# Editing a minibinder against Dictyoglomus octanoyltransferase

The surface this binder covers on Dictyoglomus octanoyltransferase spans part of a helix, a stretch of strand and several loops. It offers a mixture of hydrophobic side chains, charged groups and glycine backbone.

Target sequence: MKKLLVIDFKEKIKYEDAWNFQRKLHDLRVNNIIYDTLILLEHFPVITLGKFGNESNLLKRKEELEDIGIDFLRVDRGGDITYHGPLQLVGYLIFRVEGVKNFVLKIERSIINVLNEYGIEAKENLKYPGVWVGDRKIAAIGIAIKKKVSYHGFALNVSNDLTPFSYIIPCGLKDKKVTSILKEADFSPSMEDVKKKVCLSVVREFGFDSFKVFNFSSYKELSNFDMLLEDQ

Starting binder, 82 residues: MGEGYTPAQRAMYYRLKAAALEQLDIVEGDPNPSEATLDRLDSAYQDLMVYVFPDLKGKEPELLAEANAIKERFEKAMARAQ

The predicted pose of the binder on its target:
């Protein structure tokens, strides 16, 4: 029997707070204390540079980012530079992984299934990571794996402001080839609807038998979640 | 860039490959490796696999084949340490 835990944050979370929480859940998963876990959230505005990235892909000075309320962080996920902000759905997967190729493909397919439900024809790209509508990236994928357990995951553009993507050159591509559900469907689904569809699609693609959702409003409630997991 | 890794991407691949091979040599040569030694191998190996898969989807089949050979050695080394 294969069960998924889903942690759904209703409020925006600081990147570092979610990153610390992922490390804690990763340790629990490595020790088989919890099931595979999907975290769904939005971030306050942040540009992150992955471990394979080049700082020259940042087109604004860090002081300029600070002036407009965008944090900058170097992080330990795979991939290069990307942006997170309000109305972008971030999903972190704390999963036991048997093969990187199949793991990434299942993430991509999970997102593609959701986009199909909104009438958006999306595909993975053979040459560039992520989920694409034509030549426009709608979701970024960046993971890390340690001791056969993943962390980090994906970022799906729902209705977020795409302007901050013009401050970076993602994956060395000439930029501004990003899009969102809002732009492609001319319709802004609720974040709750997108989260529900993503959750069900992940359950299907990864072959989970059941799932349980925990809802939290704030980072402070993360401590309470740890106590609930210990009662398992 | 159309067909393959840029020079910077290829350099990153070779750095990650060298790190994984170094740790494999250490573990394969140690009849009773410590947990810390196995963790270093796992970290180096996973960094290589994460790097090559998303960026090598048909770009560099020869580099992917090298990474898959390292995968086989990694799996053997970890199984022996069980």
């Amino acid at each position: 029997m294969k069960k998924l835990l889903v942690i759904d944050f209703k409020e925006k979370i600081k990147y570092e707070d979610a990153w610390n929480f992922q490390r804690k859940l990763h340790d629990l998963r490595v020790n088989n204390i919890i099931y595979d876990t999907l975290i769904l959230l939005e971030h306050f505005p942040v540009i992150t540079l992955g471990k394979f990235g080049n700082e020259s892909n940042l087109l604004k000075r860090k002081e300029e980012l600070e002036d407009i309320g965008i944090d900058f962080l170097r992080v330990d996920r795979g991939g290069d530079i990307t942006y997170h902000g309000p109305l972008q759905l971030v999903g972190y997967l704390i999963f036991r992984v048997e093969g990187v190729k199949n793991f990434v493909l299942k993430i991509e397919r999970s997102i593609i299934n959701v986009l199909n439900e909104y009438g958006i024809e999306a595909k993975e790209n053979l040459k560039y990571p992520g989920v694409w509508v034509g030549d426009r990236k709608i979701a970024a994928i960046g993971i890390a794996i340690k001791k056969k357990v993943s962390y980090h995951g994906f970022a799906l553009n729902v209705s977020n402001d795409l302007t901050p993507f013009s401050y970076i050159i993602p994956c060395g591509l000439k930029d501004k080839k990003v899009t969102s559900i809002l732009k492609e469907a001319d319709f802004s689904p609720s974040m709750e609807d997108v989260k529900k569809k993503v959750c069900l699609s992940v359950v299907r693609e990864f072959g989970f038998d059941s799932f349980k959702v925990f809802n939290f409003s704030s980072y402070k409630e993360l401590s309470n979640f740890d106590m609930l997991l210990e009662d398992q | 860039m159309g067909e393959g890794y840029t020079p910077a991407q290829r350099a990153m691949y070779y750095r990650l490959k060298a790190a994984a091979l170094e740790q494999l040599d250490i573990v394969e040569g140690d009849p009773n490796p410590s947990e810390a030694t196995l963790d270093r191998l796992d970290s180096a190996y996973q960094d290589l696999m994460v790097y090559v898969f998303p960026d090598l989807k048909g770009k560099e089949p020869e580099l992917l084949a090298e990474a898959n050979a390292i995968k086989e050695r990694f799996e053997k080394a970890m199984a022996r340490a069980q």

All structures and binding outcomes here come from computation rather than experiment. Each round makes one edit to the parent sequence, the best design so far.

## Round 1: lysine in place of Glu75

For lysine in place of the binder's Glu75, the model expects binding to rise. The starting design cannot be placed reliably on the target, whereas this variant can. Yet Lys75, in the third helix, has no lasting contact with the target, so the charge reversal presumably acts indirectly. The edit enters the parent sequence.

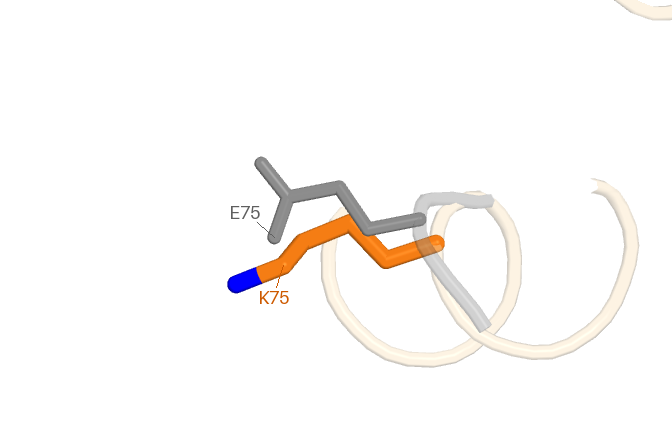
Lysine in place of Glu75, with the old side chain gray and the new one orange; target residues, blue in close-ups, are too distant to appear. Here and below, any dashes link polar atoms that lie close in one sampled model; the text goes by what most predictions agree on, which may be fewer bonds.

## Round 2: glutamate in place of Lys57

In this model, glutamate in place of Lys57 appears to leave the binder worse at binding. From a binder loop, the lysine forms a salt bridge with target Glu108, hydrogen-bonds to the Asn125 backbone and lies against Leu126, Lys127 and Tyr128. The variant has no dependable placement, plausibly because glutamate would repel Glu108. Lys57 stays.

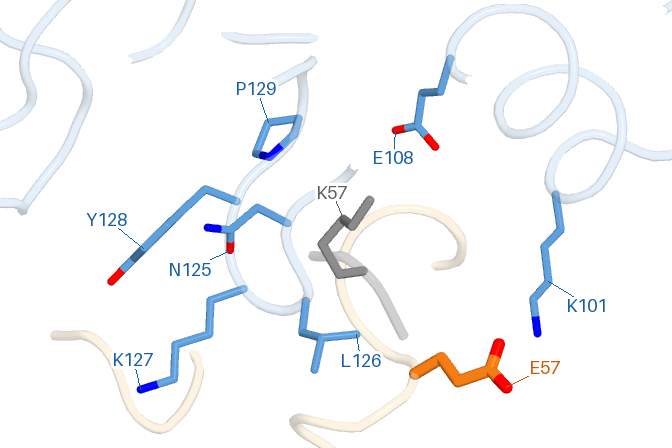
Glutamate in place of Lys57, overlaid on the parent's pose near target Glu108 and Asn125 to Pro129.

## Round 3: leucine in place of Lys57

Predicted engagement of the target wanes with leucine in place of Lys57. Again the model cannot settle on a binding position. Leucine brings no repelling charge, so the two edits together suggest that losing lysine's long reach and positive tip is costly in itself. The parent is unchanged.

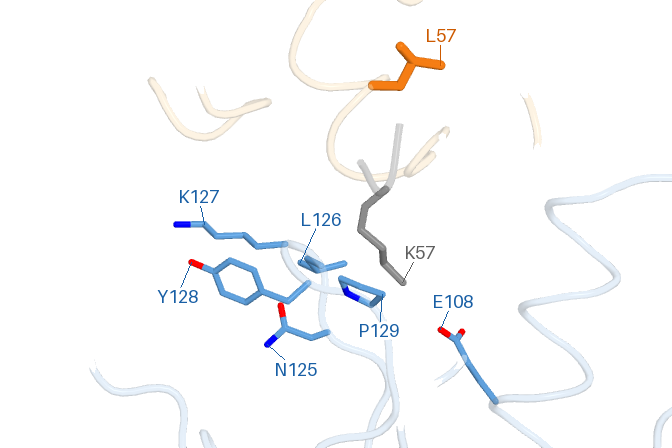
Leucine in place of Lys57, overlaid on the parent's pose near target Glu108 and Asn125 to Pro129.

## Round 4: alanine in place of Pro54

For alanine in place of Pro54, the model expects binding to rise sharply. The proline, in the second helix, rests against target Val104, while alanine only grazes Val104 and Pro129. These contacts do not explain the gain. Alanine restores a backbone NH and may let the helix sit more favorably. Ala54 is carried forward.

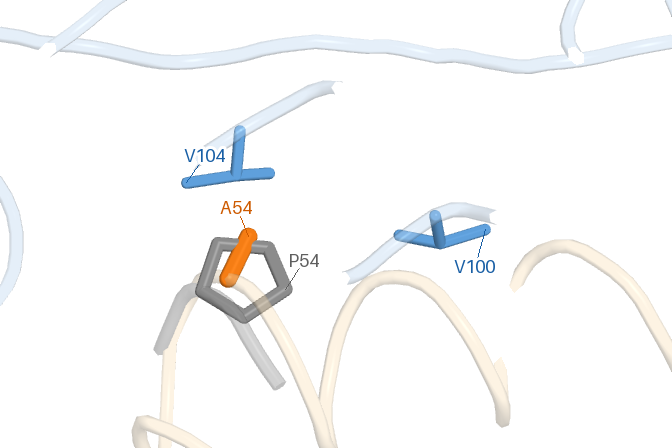
Alanine in place of Pro54, beside target Val100 and Val104.

## Round 5: tyrosine in place of Asp55

Tyrosine in place of Asp55 appears, in this model, to make a worse binder. The second-helix aspartate contacts target Phe52 and hydrogen-bonds to the Gly79 backbone. Tyrosine keeps both interactions, reaches Gly78 and Pro129, and bonds to the Ile141 backbone, while binder Ala54 settles against Val104. The added contacts do not account for a decline; perhaps the site prefers a smaller or acidic group. Asp55 remains.

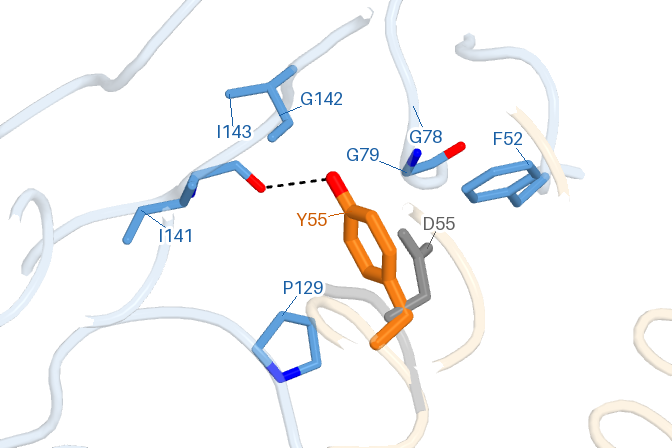
Tyrosine in place of Asp55, among target Phe52, Gly78, Gly79, Pro129 and Ile141.

## Round 6: asparagine in place of Leu16

Modelled engagement drops steeply with asparagine in place of Leu16. Leucine extends from the first helix to target Phe52, a natural hydrophobic partner. With asparagine the complex becomes uncertain, probably because a short polar amide covers that ring poorly. The parent keeps Leu16.

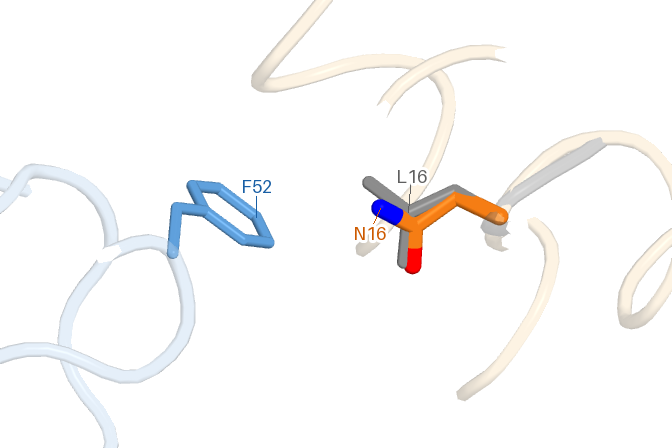
Asparagine in place of Leu16, overlaid on the parent's pose beside target Phe52.

## Round 7: phenylalanine in place of Leu56

For phenylalanine in place of Leu56, the model expects binding to fall. Neither side chain at this second-helix position holds a contact with the target. However, neighboring Lys57 loses a salt bridge that it makes with target Glu124 in the current parent, so the larger ring may disturb the binder's loop. The edit is dropped.

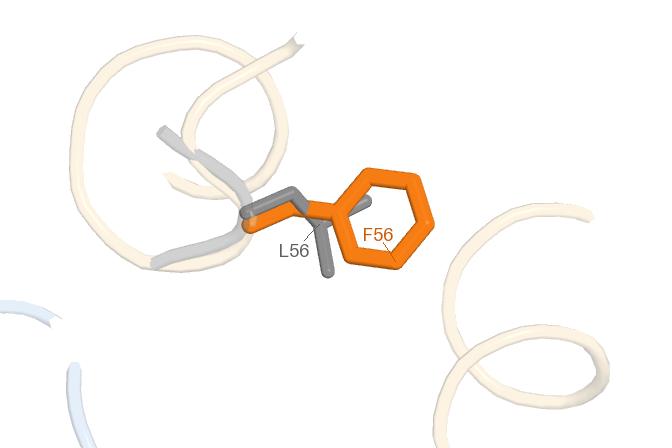
Phenylalanine in place of Leu56, with no target residue near enough to show.

## Round 8: alanine in place of Glu22

In this model, alanine in place of Glu22 appears to leave binding no better or worse. This first-helix position makes no sustained target contact before or after, which likely explains why its charge is dispensable. The parent is retained.

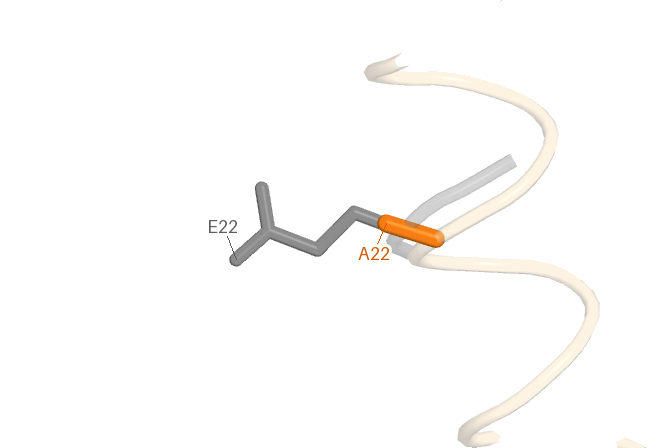
Alanine in place of Glu22, with no target residue within drawing range.

## Round 9: leucine in place of Lys59

Predicted engagement persists essentially unchanged with leucine in place of Lys59. This loop lysine only brushes target Leu126, and leucine gives up even that. So light a contact seems to contribute little. Lys59 stays.

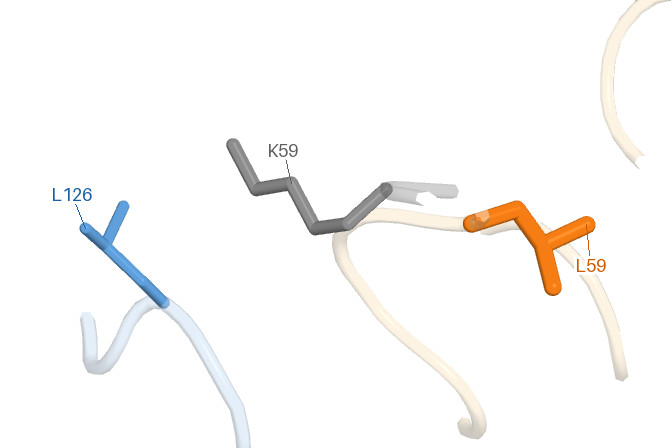
Leucine in place of Lys59, near target Leu126.

## Round 10: isoleucine in place of Val50

For isoleucine in place of Val50, the model expects binding to hold. Valine, in the second helix, nestles against target Phe52, Ile143 and Ile145. Isoleucine keeps these partners and also reaches Ala144. The hydrophobic patch apparently accepts either branched side chain without rewarding the extra carbon, and Val50 remains.

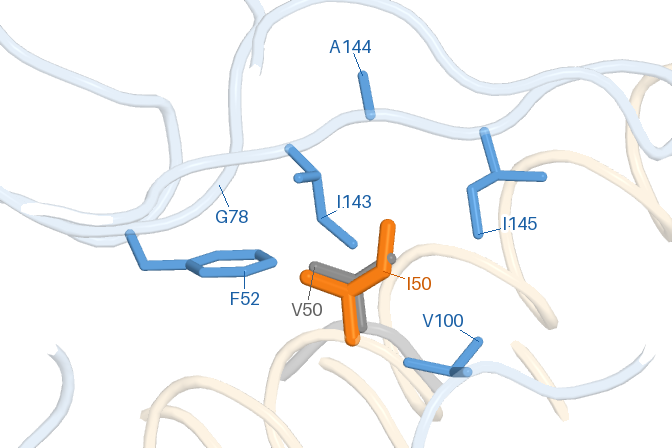
Isoleucine in place of Val50, facing target Phe52, Ile143, Ala144 and Ile145.

## Round 11: threonine in place of Ser43

Threonine in place of Ser43 appears to make little difference to modelled binding. Both small hydroxyl side chains merely skim target Lys146 from the second helix, so the added methyl seems to find nothing useful to cover. The parent keeps serine.

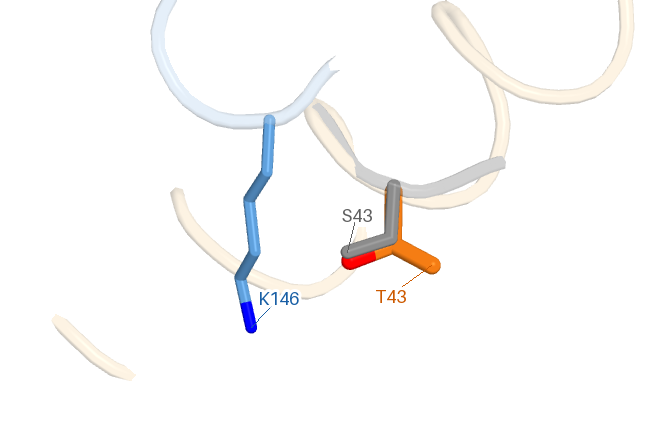
Threonine in place of Ser43, next to target Lys146.

## Round 12: glutamine in place of Asp39

Computed engagement weakens greatly with glutamine in place of Asp39. The aspartate, in the second helix, forms a salt bridge with target Lys147. Neutral glutamine still lies against that lysine but cannot pair with its charge, suggesting that proximity alone is insufficient. Asp39 is retained.

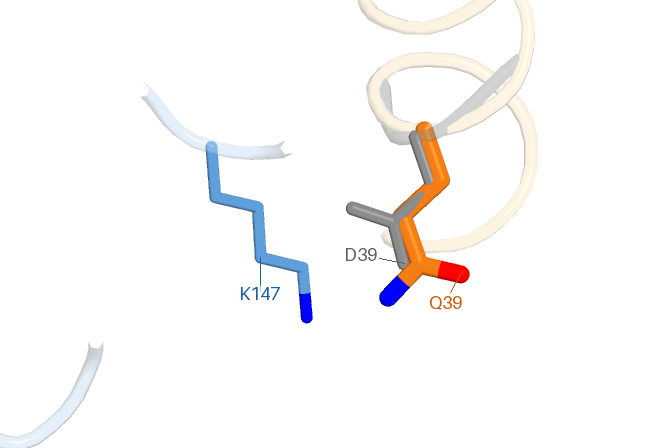
Glutamine in place of Asp39, beside target Lys147.

## Round 13: tryptophan in place of Lys59

For tryptophan in place of Lys59, the model expects binding to stay about level. The large ring turns a glancing contact with target Leu126 into fuller contact with Leu126 and Lys127. Meanwhile binder Lys57 regains its hydrogen bond to the Asn125 backbone but loses the Glu124 salt bridge. These changes may cancel, and the parent stands.

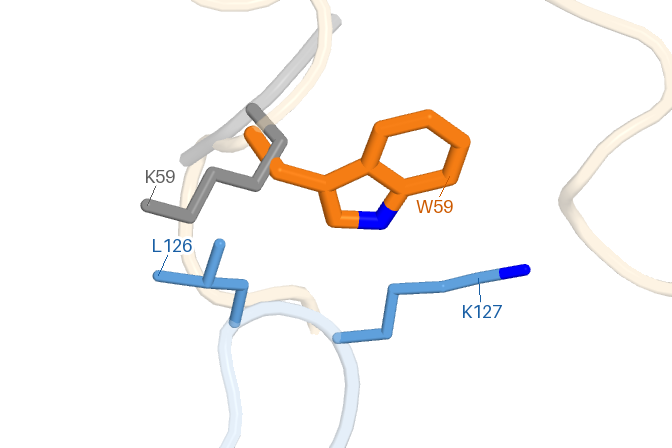
Tryptophan in place of Lys59, against target Leu126 and Lys127.

## Round 14: tyrosine in place of Phe53

In this model, tyrosine in place of Phe53 appears neither to help nor to hurt binding. Either ring extends from the second helix to rest on target Val100 and Lys101. The shared aromatic surface probably does the work, with no evident role for the hydroxyl. Phe53 stays.

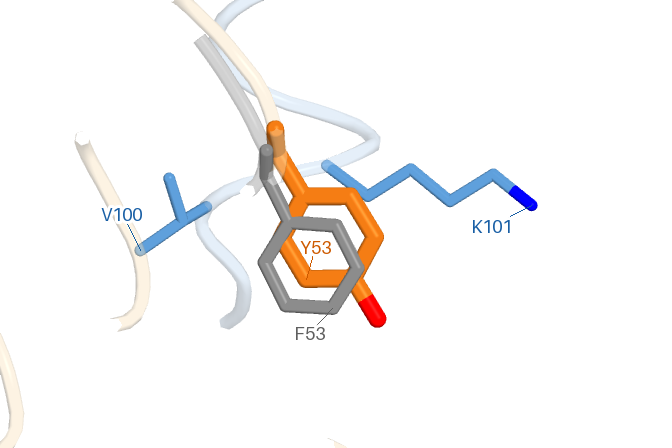
Tyrosine in place of Phe53, against target Val100 and Lys101.

## Round 15: glutamate in place of Asp55

Predicted engagement remains much the same with glutamate in place of Asp55. The longer acid loses the hydrogen bond to target Gly79 and only lightly meets Phe52, Gly79, Lys127 and Pro129. That bond therefore seems dispensable. Considering the tyrosine result, negative charge or modest bulk may matter more. The parent keeps aspartate.

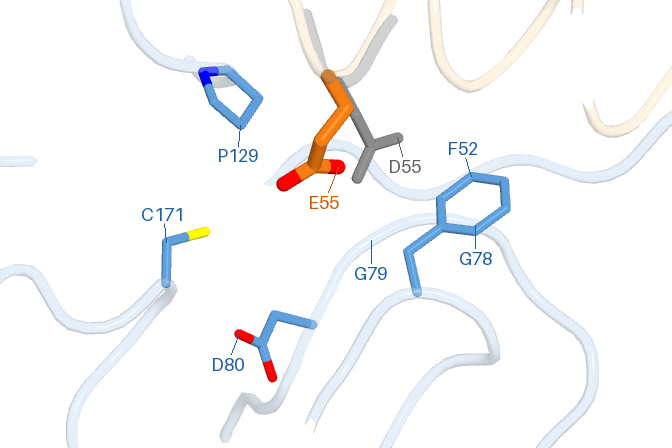
Glutamate in place of Asp55, near target Phe52, Gly78 to Asp80 and Pro129.

## Round 16: glycine in place of Asp39

For glycine in place of Asp39, the model expects binding to fall steeply. The side chain that pairs with target Lys147 is gone, and the binder's placement becomes unreliable. Glycine may also loosen the helix, but the similar decline with glutamine points to the missing charge. The edit is discarded.

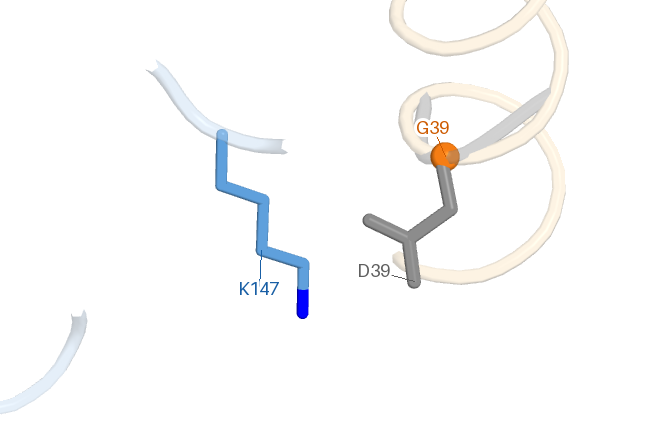
Glycine in place of Asp39, overlaid on the parent's pose beside target Lys147.

## Round 17: asparagine in place of Tyr51

Asparagine in place of Tyr51 appears to leave the binder far worse at binding in this model. The second-helix tyrosine leans on target Phe52. Asparagine maintains no target contact, and binder Asp55 loses its contact with Phe52 too. The tyrosine ring may therefore both cover Phe52 and help position nearby residues. Tyr51 remains.

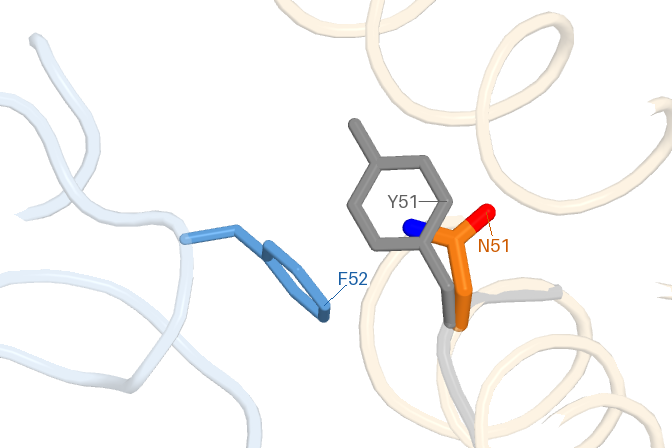
Asparagine in place of Tyr51, near target Phe52.

## Round 18: tyrosine in place of Gln46

Modelled engagement intensifies with tyrosine in place of Gln46. From the second helix, glutamine contacts target Ile145, while tyrosine spans Ile145, Val100 and Lys148. Binder Asp42 also comes to rest against Lys147. The broad ring plausibly suits these hydrophobic side chains and the lysine's hydrocarbon stem. Tyr46 joins the parent sequence.

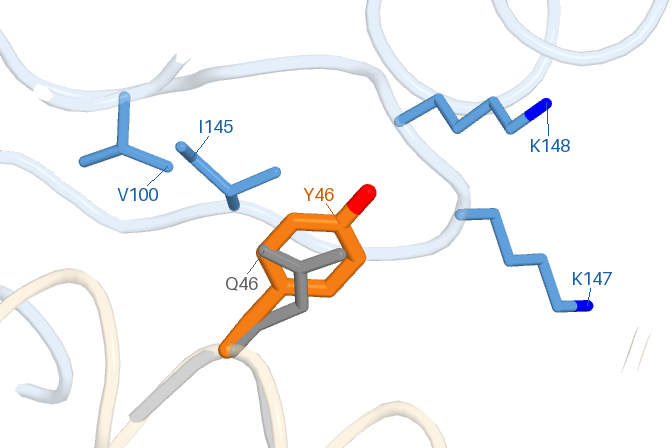
Tyrosine in place of Gln46, among target Val100, Ile145, Lys147 and Lys148.

## The resulting design

The best design carries Tyr46, Ala54 and Lys75. Its interface is modelled with confidence, and its predicted binding is far better than that of the starting design.

Final sequence: MGEGYTPAQRAMYYRLKAAALEQLDIVEGDPNPSEATLDRLDSAYYDLMVYVFADLKGKEPELLAEANAIKERFKKAMARAQ

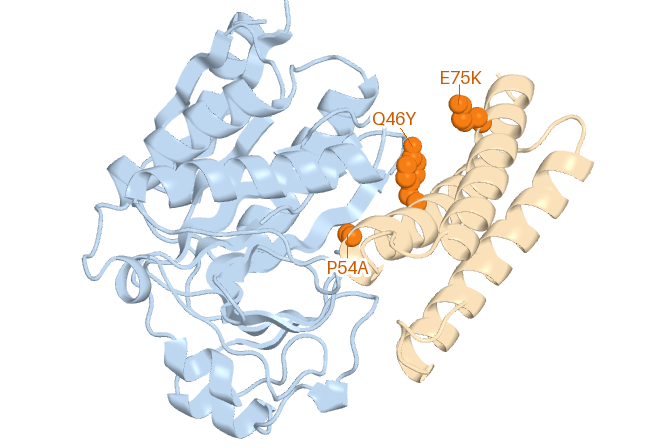
The final complex, with the target pale blue, the binder pale orange and the edited side chains as orange spheres.

## What this target wants from a binder

The predictions favor hydrophobic cover for target Phe52, supplied by binder Leu16 and Tyr51 with Met12 alongside. Around target Val100, Ile143 and Ile145, they favor an aromatic ring at binder position 46 and accept valine or isoleucine at 50 and phenylalanine or tyrosine at 53. Binder Met49 also meets Val100, though it is untested.

They also favor complementary charges: binder Asp39 opposite target Lys147, and binder Lys57 reaching target Glu108 and Glu124. Binder Asp47 pairs with target Lys51, and binder Asp42 bonds to the Lys147 backbone, but neither is varied here. Binder position 55 accepts either acid. Alanine at 54 and lysine at 75 are preferred for reasons the contacts leave open, while positions 22, 43 and 59 tolerate the edits tried.

The predictions argue against short polar residues at binder positions 16 and 51, against removing the charges at 39 and 57, and against aromatic bulk at 55 and 56, even where a ring would touch more of the target.